# A minibinder against a Hikeshi-like protein from Giardia intestinalis

The surface covered by this binder was a largely nonpolar stretch of helices, together with an adjoining pair of strands that offered an exposed backbone edge. It belonged to a Hikeshi-like domain-containing protein from Giardia intestinalis, and the sequence used may represent a single domain. All structures and binding outcomes here were predicted by computer from a modelled interface, and none was measured.

Target sequence: MFGCVVCHLGYSDQFQQTAEGSYLLSFPNSFGLGNISVFTFAPASLTSCAVEVAVSADGFYEKIGYLTEYSPSITFVTGLERLNKAELPFSLCLTLVPLESVDQNLPYQPTDYELALLNQATTKMVDHFKRYLAPSVVAHGGQEYVSLKRVMMWKDTFLKESKALGTFWD

Starting binder, 69 residues: SPIPEPFADHVPFTDEFLRFFRAALFLGLTPGKRRRAERLMDDYLAGPGAGVRPHVQRELRRVRRLVAQ

Computed backbone of the complex, before any changes:
């Protein structure tokens, strides 16, 4: 028994069993979807197995991670909109696998979609970096310069502001 | 090209420098992305980054080494 919460869309538990140990929840597209949380209502039943969680669409399949007795939920973004695939129908695929076949020590690996979203955030950081440096840029002989000290100060200032505001890369 | 003495502690503020710094910020999420970022940073250090003063170059190489960790 599984549930799903999709930001901007709501709750669903309408997973369809497609085979023994395989379940599917389908969506018509991913326009405007936020974070997706997938979870089990019965984590105690996962003593000898885990639930492999994946996103599937036409020409696309991406393993997200696993639900286990001790990690009964996972939260992720599909990122299909960022990859110009938002119009495609997609499915959440849940597959029971033997627990001994799962490497419990492997960290969660971000999807290509999460990497695309991090690239957007990196672009915002570079824009902040440029705005921070702009008042200290000096021109000489047709070339612009910035002090290494100012560059390194940006890092410290950015980290402090991020922690204090809790709004950037937490 | 030599960096003028008043700018001995400076780096040219160019698109190449911004791409070097962007690569350093994007690091470490997948092996393919990491290798691409490392190549971009190495190209900068061998080209525009070689024209900065030695102590500035050492700090830019320190940033590059953070990628390898």
């Amino acid at each position: 028994m599984f549930g799903c919460v999709v930001c901007h869309l709501g709750y669903s538990d309408q997973f369809q069993q497609t085979a023994e140990g395989s379940y599917l929840l389908s969506f018509p597209n991913s326009f405007g979807l936020g974070n997706i949380s997938v979870f089990t209502f019965a984590p105690a039943s996962l003593t000898s197995c885990a639930v492999e969680v994946a996103v599937s669409a036409d020409g696309f399949y991406e393993k997200i991670g696993y639900l286990t007795e001790y990690s009964p939920s996972i939260t992720f973004v599909t990122g299909l909109e960022r990859l110009n695939k938002a119009e495609l129908p997609f499915s959440l695929c849940l597959t029971l696998v033997p627990l001994e076949s799962v490497d419990q020590n492997l960290p969660y690996q971000p999807t290509d979609y999460e990497l695309a979203l991090l690239n957007q955030a990196t672009t915002k950081m570079v824009d902040h970096f440029k705005r921070y440096l702009a008042p200290s840029v000096v021109a000489h002989g047709g070339q612009e310069y910035v002090s290494l000290k100012r560059v390194m100060m940006w890092k410290d200032t950015f980290l402090k502001e991020s922690k204090a505001l809790g709004t950037f890369w937490d | 090209s030599p960096i003028p003495e008043p700018f001995a502690d400076h780096v040219p503020f160019t698109d190449e420098f911004l791409r070097f710094f962007r690569a350093a910020l994007f690091l470490g999420l997948t092996p393919g992305k990491r290798r691409r970022a490392e190549r971009l940073m190495d190209d900068y250090l061998a080209g525009p980054g070689a024209g900065v003063r030695p102590h500035v170059q050492r700090e830019l190489r320190r940033v590059r080494r953070l990628v390898a960790q």

The binder's opening loop lay over target Val138, His140 and Tyr145. A short strand and its flanking residues followed, with binder Asp9, Val11 and Phe13 forming backbone hydrogen bonds to target Leu148, Val146 and Glu144, respectively. The binder's first helix covered the target's helical face from Leu118 to Lys130 and reached Trp154, while its third helix met target Leu148 and Met152.

A script chose the replacements. Each design was built from, and compared with, the best one so far, called the reference. Replaced residues always belong to the binder.

1. Replacing Leu29 with Phe, in the first helix, gave a design predicted to bind more tightly. Leucine had rested against target Leu118, whereas the larger ring found no lasting partner. Binder Pro12, Phe21 and Leu25 also lost contact with target Gln143, Val151 and Trp154, respectively, so the contacts did not explain the gain. This design became the reference.

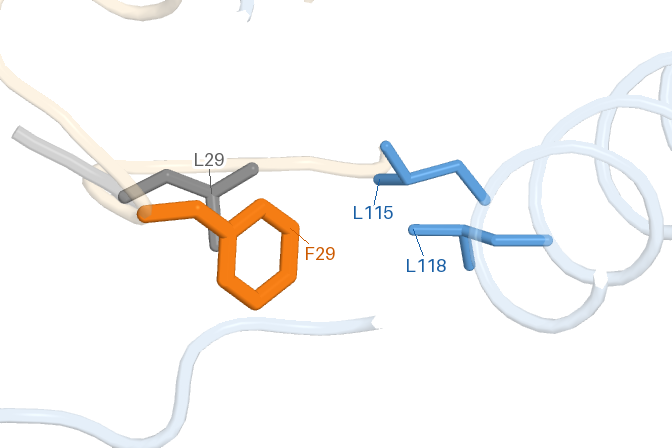
Leu29 to Phe near target Leu115 and Leu118, with the old side chain in gray, the new one in orange and target residues in blue. Only one of the repeated predictions is pictured each time, with dashes for its possible hydrogen bonds; some don't hold up in repeat predictions, and the text doesn't count them.

2. With Leu66 changed to Glu in the third helix, the modelled interaction got weaker. The leucine had made no persistent contact, and the glutamate formed a salt bridge with target Lys155. The binder shifted, bringing its Leu25 against target Trp154 and Lys155 and its Phe21 against target Val151. An exposed ion pair may barely repay the cost of shedding water, which could be why this one was not enough. The reference was kept.

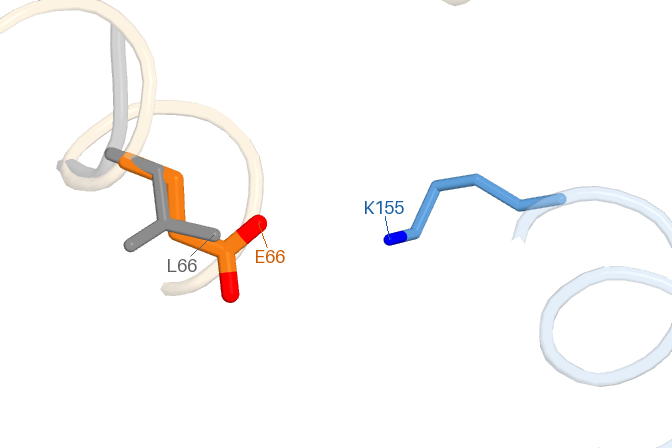
Leu66 to Glu beside target Lys155, with the old binder superimposed on the new pose.

3. Val11 to Ile, in the binder's strand, left the ranking essentially unchanged. Both residues are beta-branched and suit a strand, and the backbone hydrogen bond to target Val146 survived. The extra carbon reached target Leu148, and binder Pro4 met target Tyr145, without evident benefit. The replacement was not carried forward.

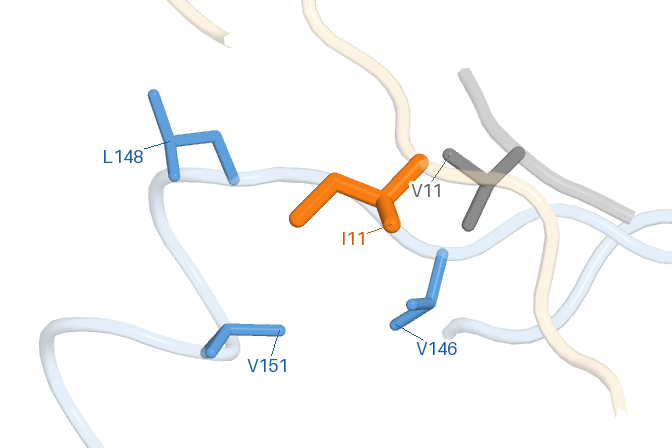
Val11 to Ile with target Val146, Leu148 and Val151.

4. Exchanging Phe21 for Leu in the first helix produced a design predicted to bind more weakly. The ring had lain among target Val126, Phe129 and Trp154. Leucine kept Phe129 and reached Val151 but lost the other two, and as the binder moved, its Phe17 parted from target Phe129. A broad aromatic side chain probably filled this ring-lined hollow better than a smaller aliphatic one. The reference stood.

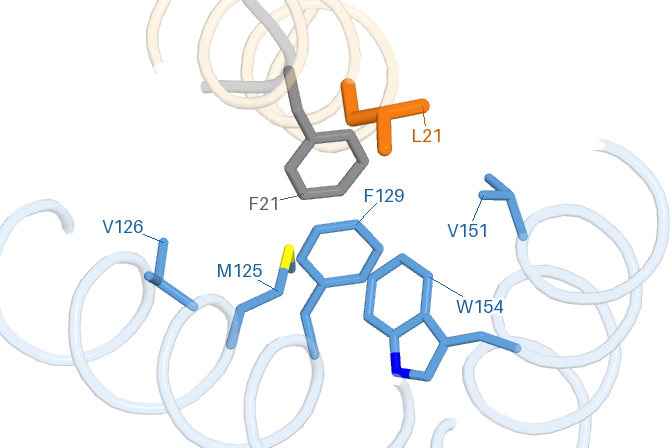
Phe21 to Leu among target Met125, Val126, Phe129, Val151 and Trp154.

5. The design combining Phe13 to Ile, Phe26 to Met and Glu59 to Ile ranked far lower and was discarded. In the reference, Phe13 had nestled between target Leu133, Val137 and the strand from Glu144 to Val146. Phe26 had covered target Leu118 and Thr122, and Glu59 had leaned on target Leu148. The new complex could not be modelled reliably. Removing two interface rings may have been costly, but the three effects could not be separated.

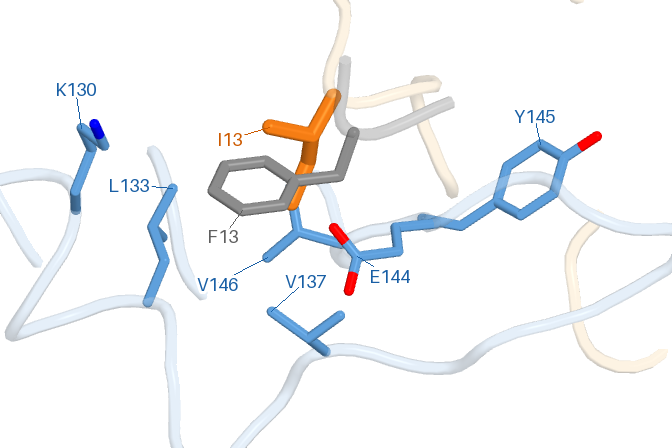
Phe13 to Ile with target Lys130, Leu133, Val137 and Glu144 to Val146.

6. Pro4 to Ile, Phe21 to Asn and Phe26 to Ser together were predicted to make the design bind worse. Ile4 gave up the proline's contact with target His140. Asn21 retained only target Phe129, and Ser26 lost target Leu118 and merely grazed Thr122. Small polar side chains are poor covers for a nonpolar face, a plausible contribution to the decline. None of the three was retained.

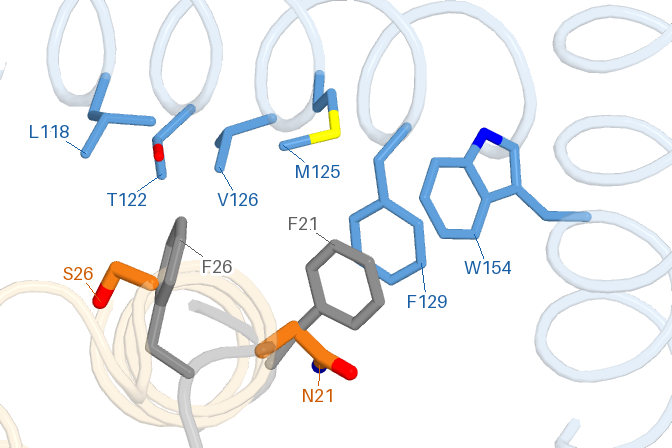
Phe21 to Asn and Phe26 to Ser with target Leu118, Thr122, Met125, Val126, Phe129 and Trp154.

7. When Phe7 became Ile, Phe26 became Tyr and Leu60 became Ile, the modelled interaction got much weaker. Phe7, in the opening loop, had lain on target Val138 and His140, and Phe26 on target Leu118 and Thr122. Leu60, in the third helix, had only brushed target Leu148. The binder's new placement was too uncertain to show which replacement mattered, and the reference remained.

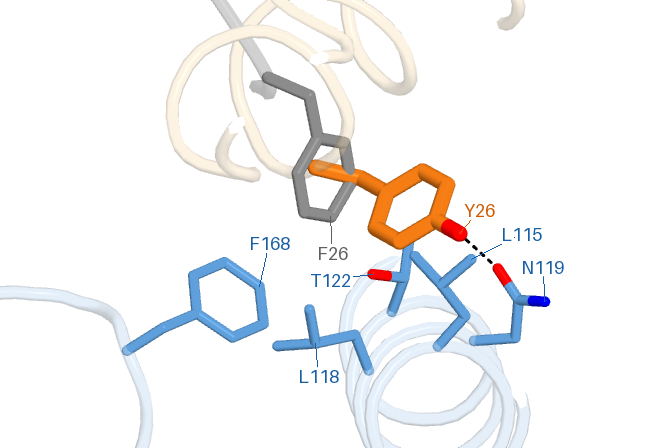
Phe26 to Tyr near target Leu115, Leu118, Asn119, Thr122 and Phe168.

8. Asp9 to Ser, just before the binder's strand, ranked lower and was dropped. The hydrogen bond to target Leu148 persisted, since it used only backbone atoms. The binder nevertheless settled differently: its Phe21 traded target Trp154 for Val151, and its Leu25 traded target Met125 for Trp154. Aspartate may have helped to shape the loop, although its own contact offered no explanation.

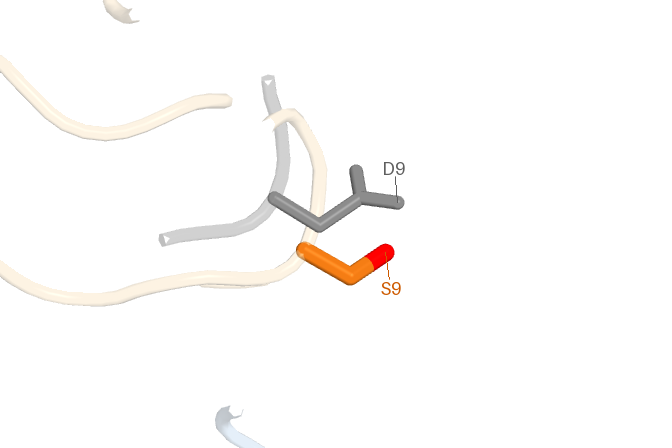
Asp9 to Ser, with no target residue near enough to be drawn.

9. A design carrying Phe7 to His, Asp9 to Met and Phe26 to Tyr was predicted to bind far more weakly. It made the rings that had covered target Val138 and Leu118 more polar, and it removed a charge from the loop. No dependable binding arrangement emerged. Tyr26 was shared with design 7, but both designs also altered Phe7, so the added hydroxyl could not be singled out. The reference was unchanged.

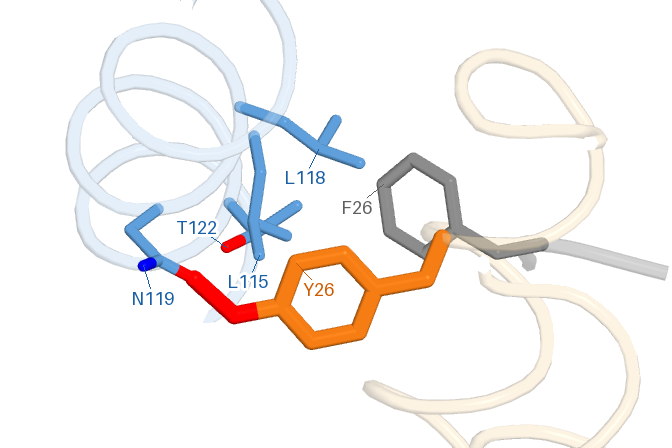
Phe26 to Tyr beside target Leu115, Leu118, Asn119 and Thr122.

10. Pro4 to Ile, Phe13 to Trp and Val56 to Trp gave a weaker modelled interaction. Ile4 again failed to hold target His140. Trp13 extended to target Phe129 and Lys130 but left Val137, while Trp56 spread over target Leu148, Lys149 and Met152, where valine had scarcely reached Leu148. The binder was displaced, and its Ile3, Leu18 and Phe21 lost target Tyr145, Lys130 and Trp154, respectively. Local bulk may have come at the expense of fit elsewhere. The design was set aside.

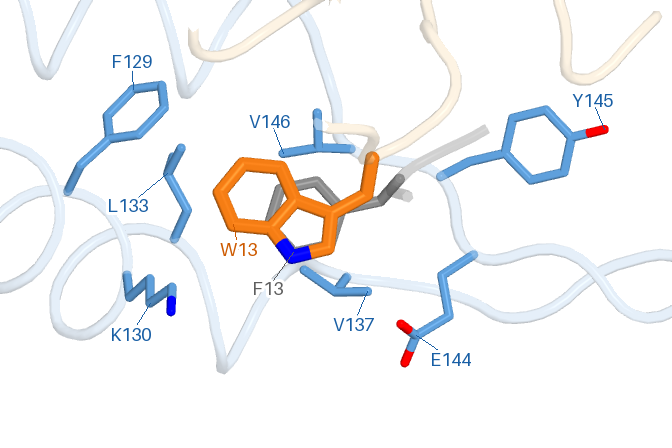
Phe13 to Trp with target Phe129, Lys130, Leu133, Val137 and Glu144 to Val146.

11. With Asp9 to Glu, Phe13 to Ile and Phe21 to Ile, the design was predicted to bind worse. Glu9 and Ile13 preserved the backbone hydrogen bonds to target Leu148 and Glu144. However, Ile13 fell short of target Leu133, and Ile21 lost target Val126 and Trp154. As in design 4, a smaller side chain seemed to underfill a site made for a ring. The reference was retained.

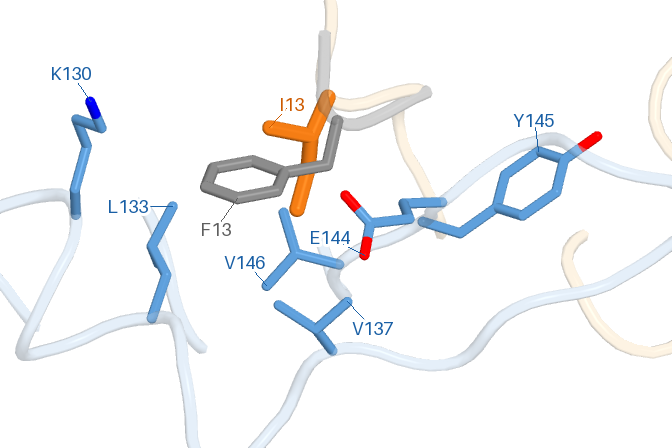
Phe13 to Ile near target Lys130, Leu133, Val137 and Glu144 to Val146.

12. Changing Ile3 to Val, Phe7 to Met and Leu25 to Gly lowered the ranking. Val3 still touched target Tyr145, and Met7 kept target Val138 and His140 while adding Tyr145. Gly25 lost the leucine's contact with target Met125, and the pose changed. Glycine both removes packing surface and destabilizes helices, making it a likely but untested cause. These replacements went no further.

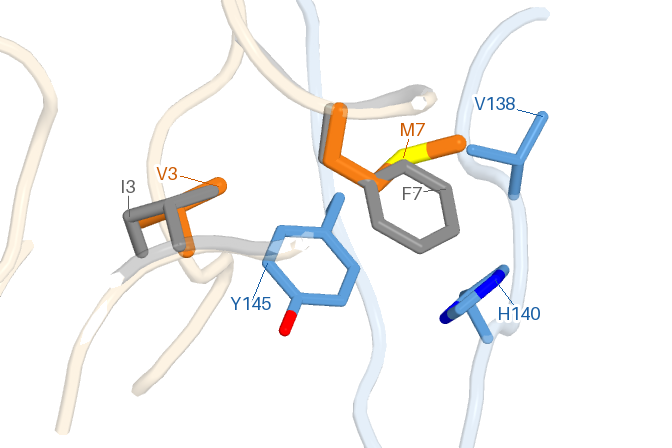
Phe7 to Met and Ile3 to Val with target Val138, His140 and Tyr145, the old binder overlaid on the new pose.

13. Val11 to Ile, Phe13 to Tyr and Leu66 to Glu yielded a design predicted to bind better. Ile11 added target Leu148, Tyr13 kept all the phenylalanine's contacts, and Glu66 paired with target Lys155. In the adjusted pose, binder Phe17 gained target Leu133 and Val146, though binder Phe21 left target Trp154. Since Ile11 alone had been neutral and Glu66 alone unfavorable, the gain may have come from Tyr13 or from the combination. All three entered the new reference.

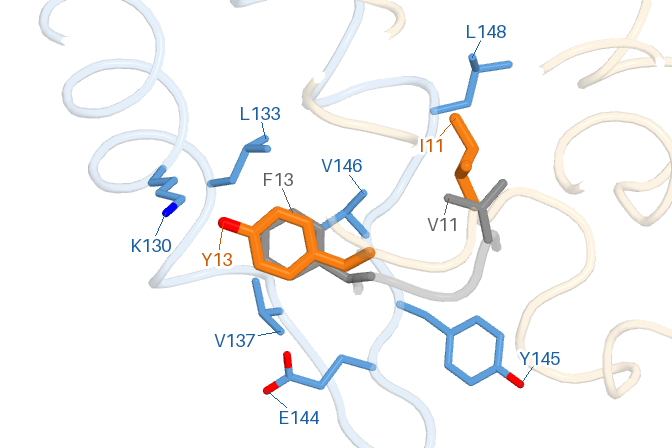
Phe13 to Tyr and Val11 to Ile with target Lys130, Leu133, Val137, Glu144 to Val146 and Leu148.

14. After Ile11 to Ala, Tyr13 to Trp and Glu66 to Arg, the modelled interaction became far weaker. Ala11 kept its backbone bond but lost target Leu148. Trp13 added target Phe129 and Lys130, while binder Phe17 lost target Leu133. Arg66 put a positive charge beside target Lys155 in place of the salt bridge, although a similar unfavorable approach by binder Arg62 disappeared. Repulsion, crowding and a poorer strand residue could each have contributed. The reference stayed.

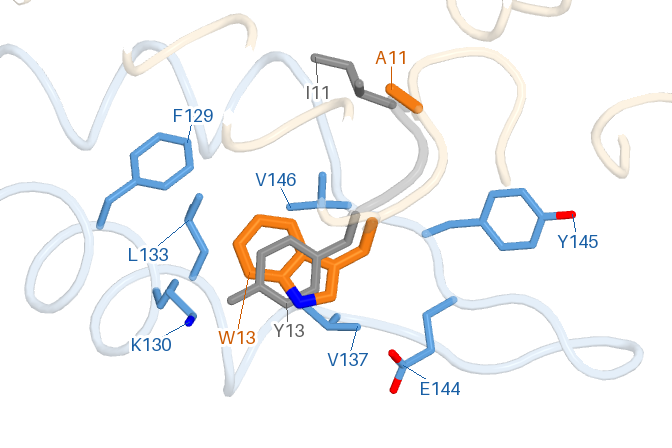
Tyr13 to Trp and Ile11 to Ala with target Phe129, Lys130, Leu133, Val137 and Glu144 to Val146.

15. Phe29 to Leu, Leu45 to Phe and Val52 to Ile gave a design predicted to bind much more tightly. The restored Leu29 lightly touched target Leu118, Thr122 and Met125. Positions 45, in the second helix, and 52, in a loop, had no stable target contact before or after. The binder repositioned, so that its Phe21 regained target Trp154 and its Arg22 hydrogen-bonded to target Thr123 and the Asn119 backbone, while its Ile11 left target Leu148. Altered packing within the binder may have seated the first helix better; design 1 cautioned against crediting Leu29 alone. This became the reference.

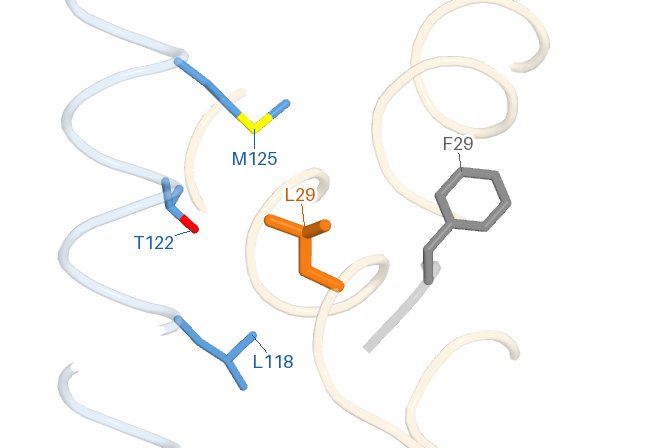
Phe29 to Leu with target Leu118, Thr122 and Met125.

16. Pro4 to Tyr, Ile11 to Leu and Glu59 to Trp ranked far lower. Pro4 had rested on target His140, Ile11 had paired with target Val146, and Glu59 had touched target Leu148. The binder could no longer be placed with confidence. Losing proline's rigidity, losing beta-branching in the strand and adding bulk were all possible causes. The reference was kept.

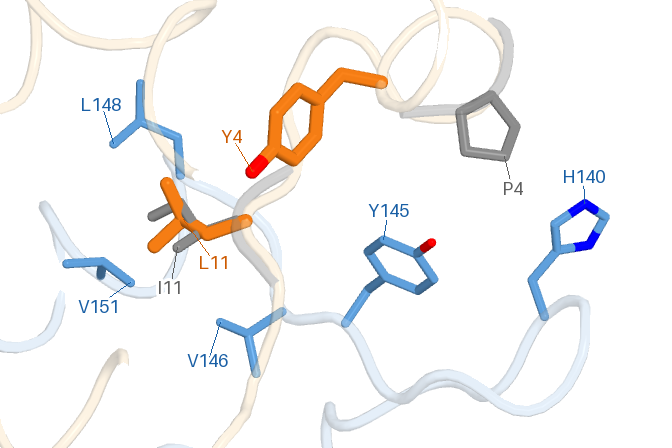
Ile11 to Leu and Pro4 to Tyr with target His140, Tyr145, Val146, Leu148 and Val151.

Design 15 was the best overall, ranking far above the start with a confidently modelled interface. It differed from the start by Ile11, Tyr13, Phe45, Ile52 and Glu66.

Final sequence: SPIPEPFADHIPYTDEFLRFFRAALFLGLTPGKRRRAERLMDDYFAGPGAGIRPHVQRELRRVRREVAQ

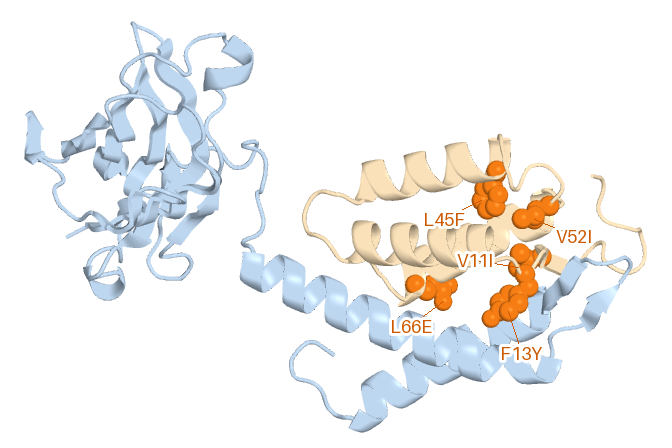
The final complex, with the target in pale blue, the binder in pale orange and side chains differing from the start as orange spheres.

For this target, the predictions favored a binder that paired its backbone with target Glu144, Val146 and Leu148, keeping Asp at binder position 9 and Val or Ile at 11. They favored Tyr or Phe at 13, against target Leu133 and Val137, and Phe at 21, beside target Phe129 and Trp154. The best design also kept Pro4 and Phe7 over target His140, Leu25 and Phe26 on the helical face, and Arg22 bonded to target Asn119 and Thr123. Its third helix laid Val63 and Val67 against target Trp154 and Lys155, with Glu66 nearby, a charge that was favorable only as part of a combination.

The predictions disfavored a smaller side chain at binder position 21 and Ser at 9. On the weaker evidence of combined replacements, they also disfavored Ile or Trp at 13, Gly at 25, Arg at 66, and the loss of Pro4, Phe7 or Phe26. Added contacts alone were a poor guide, and the seating of the whole binder appeared to matter more.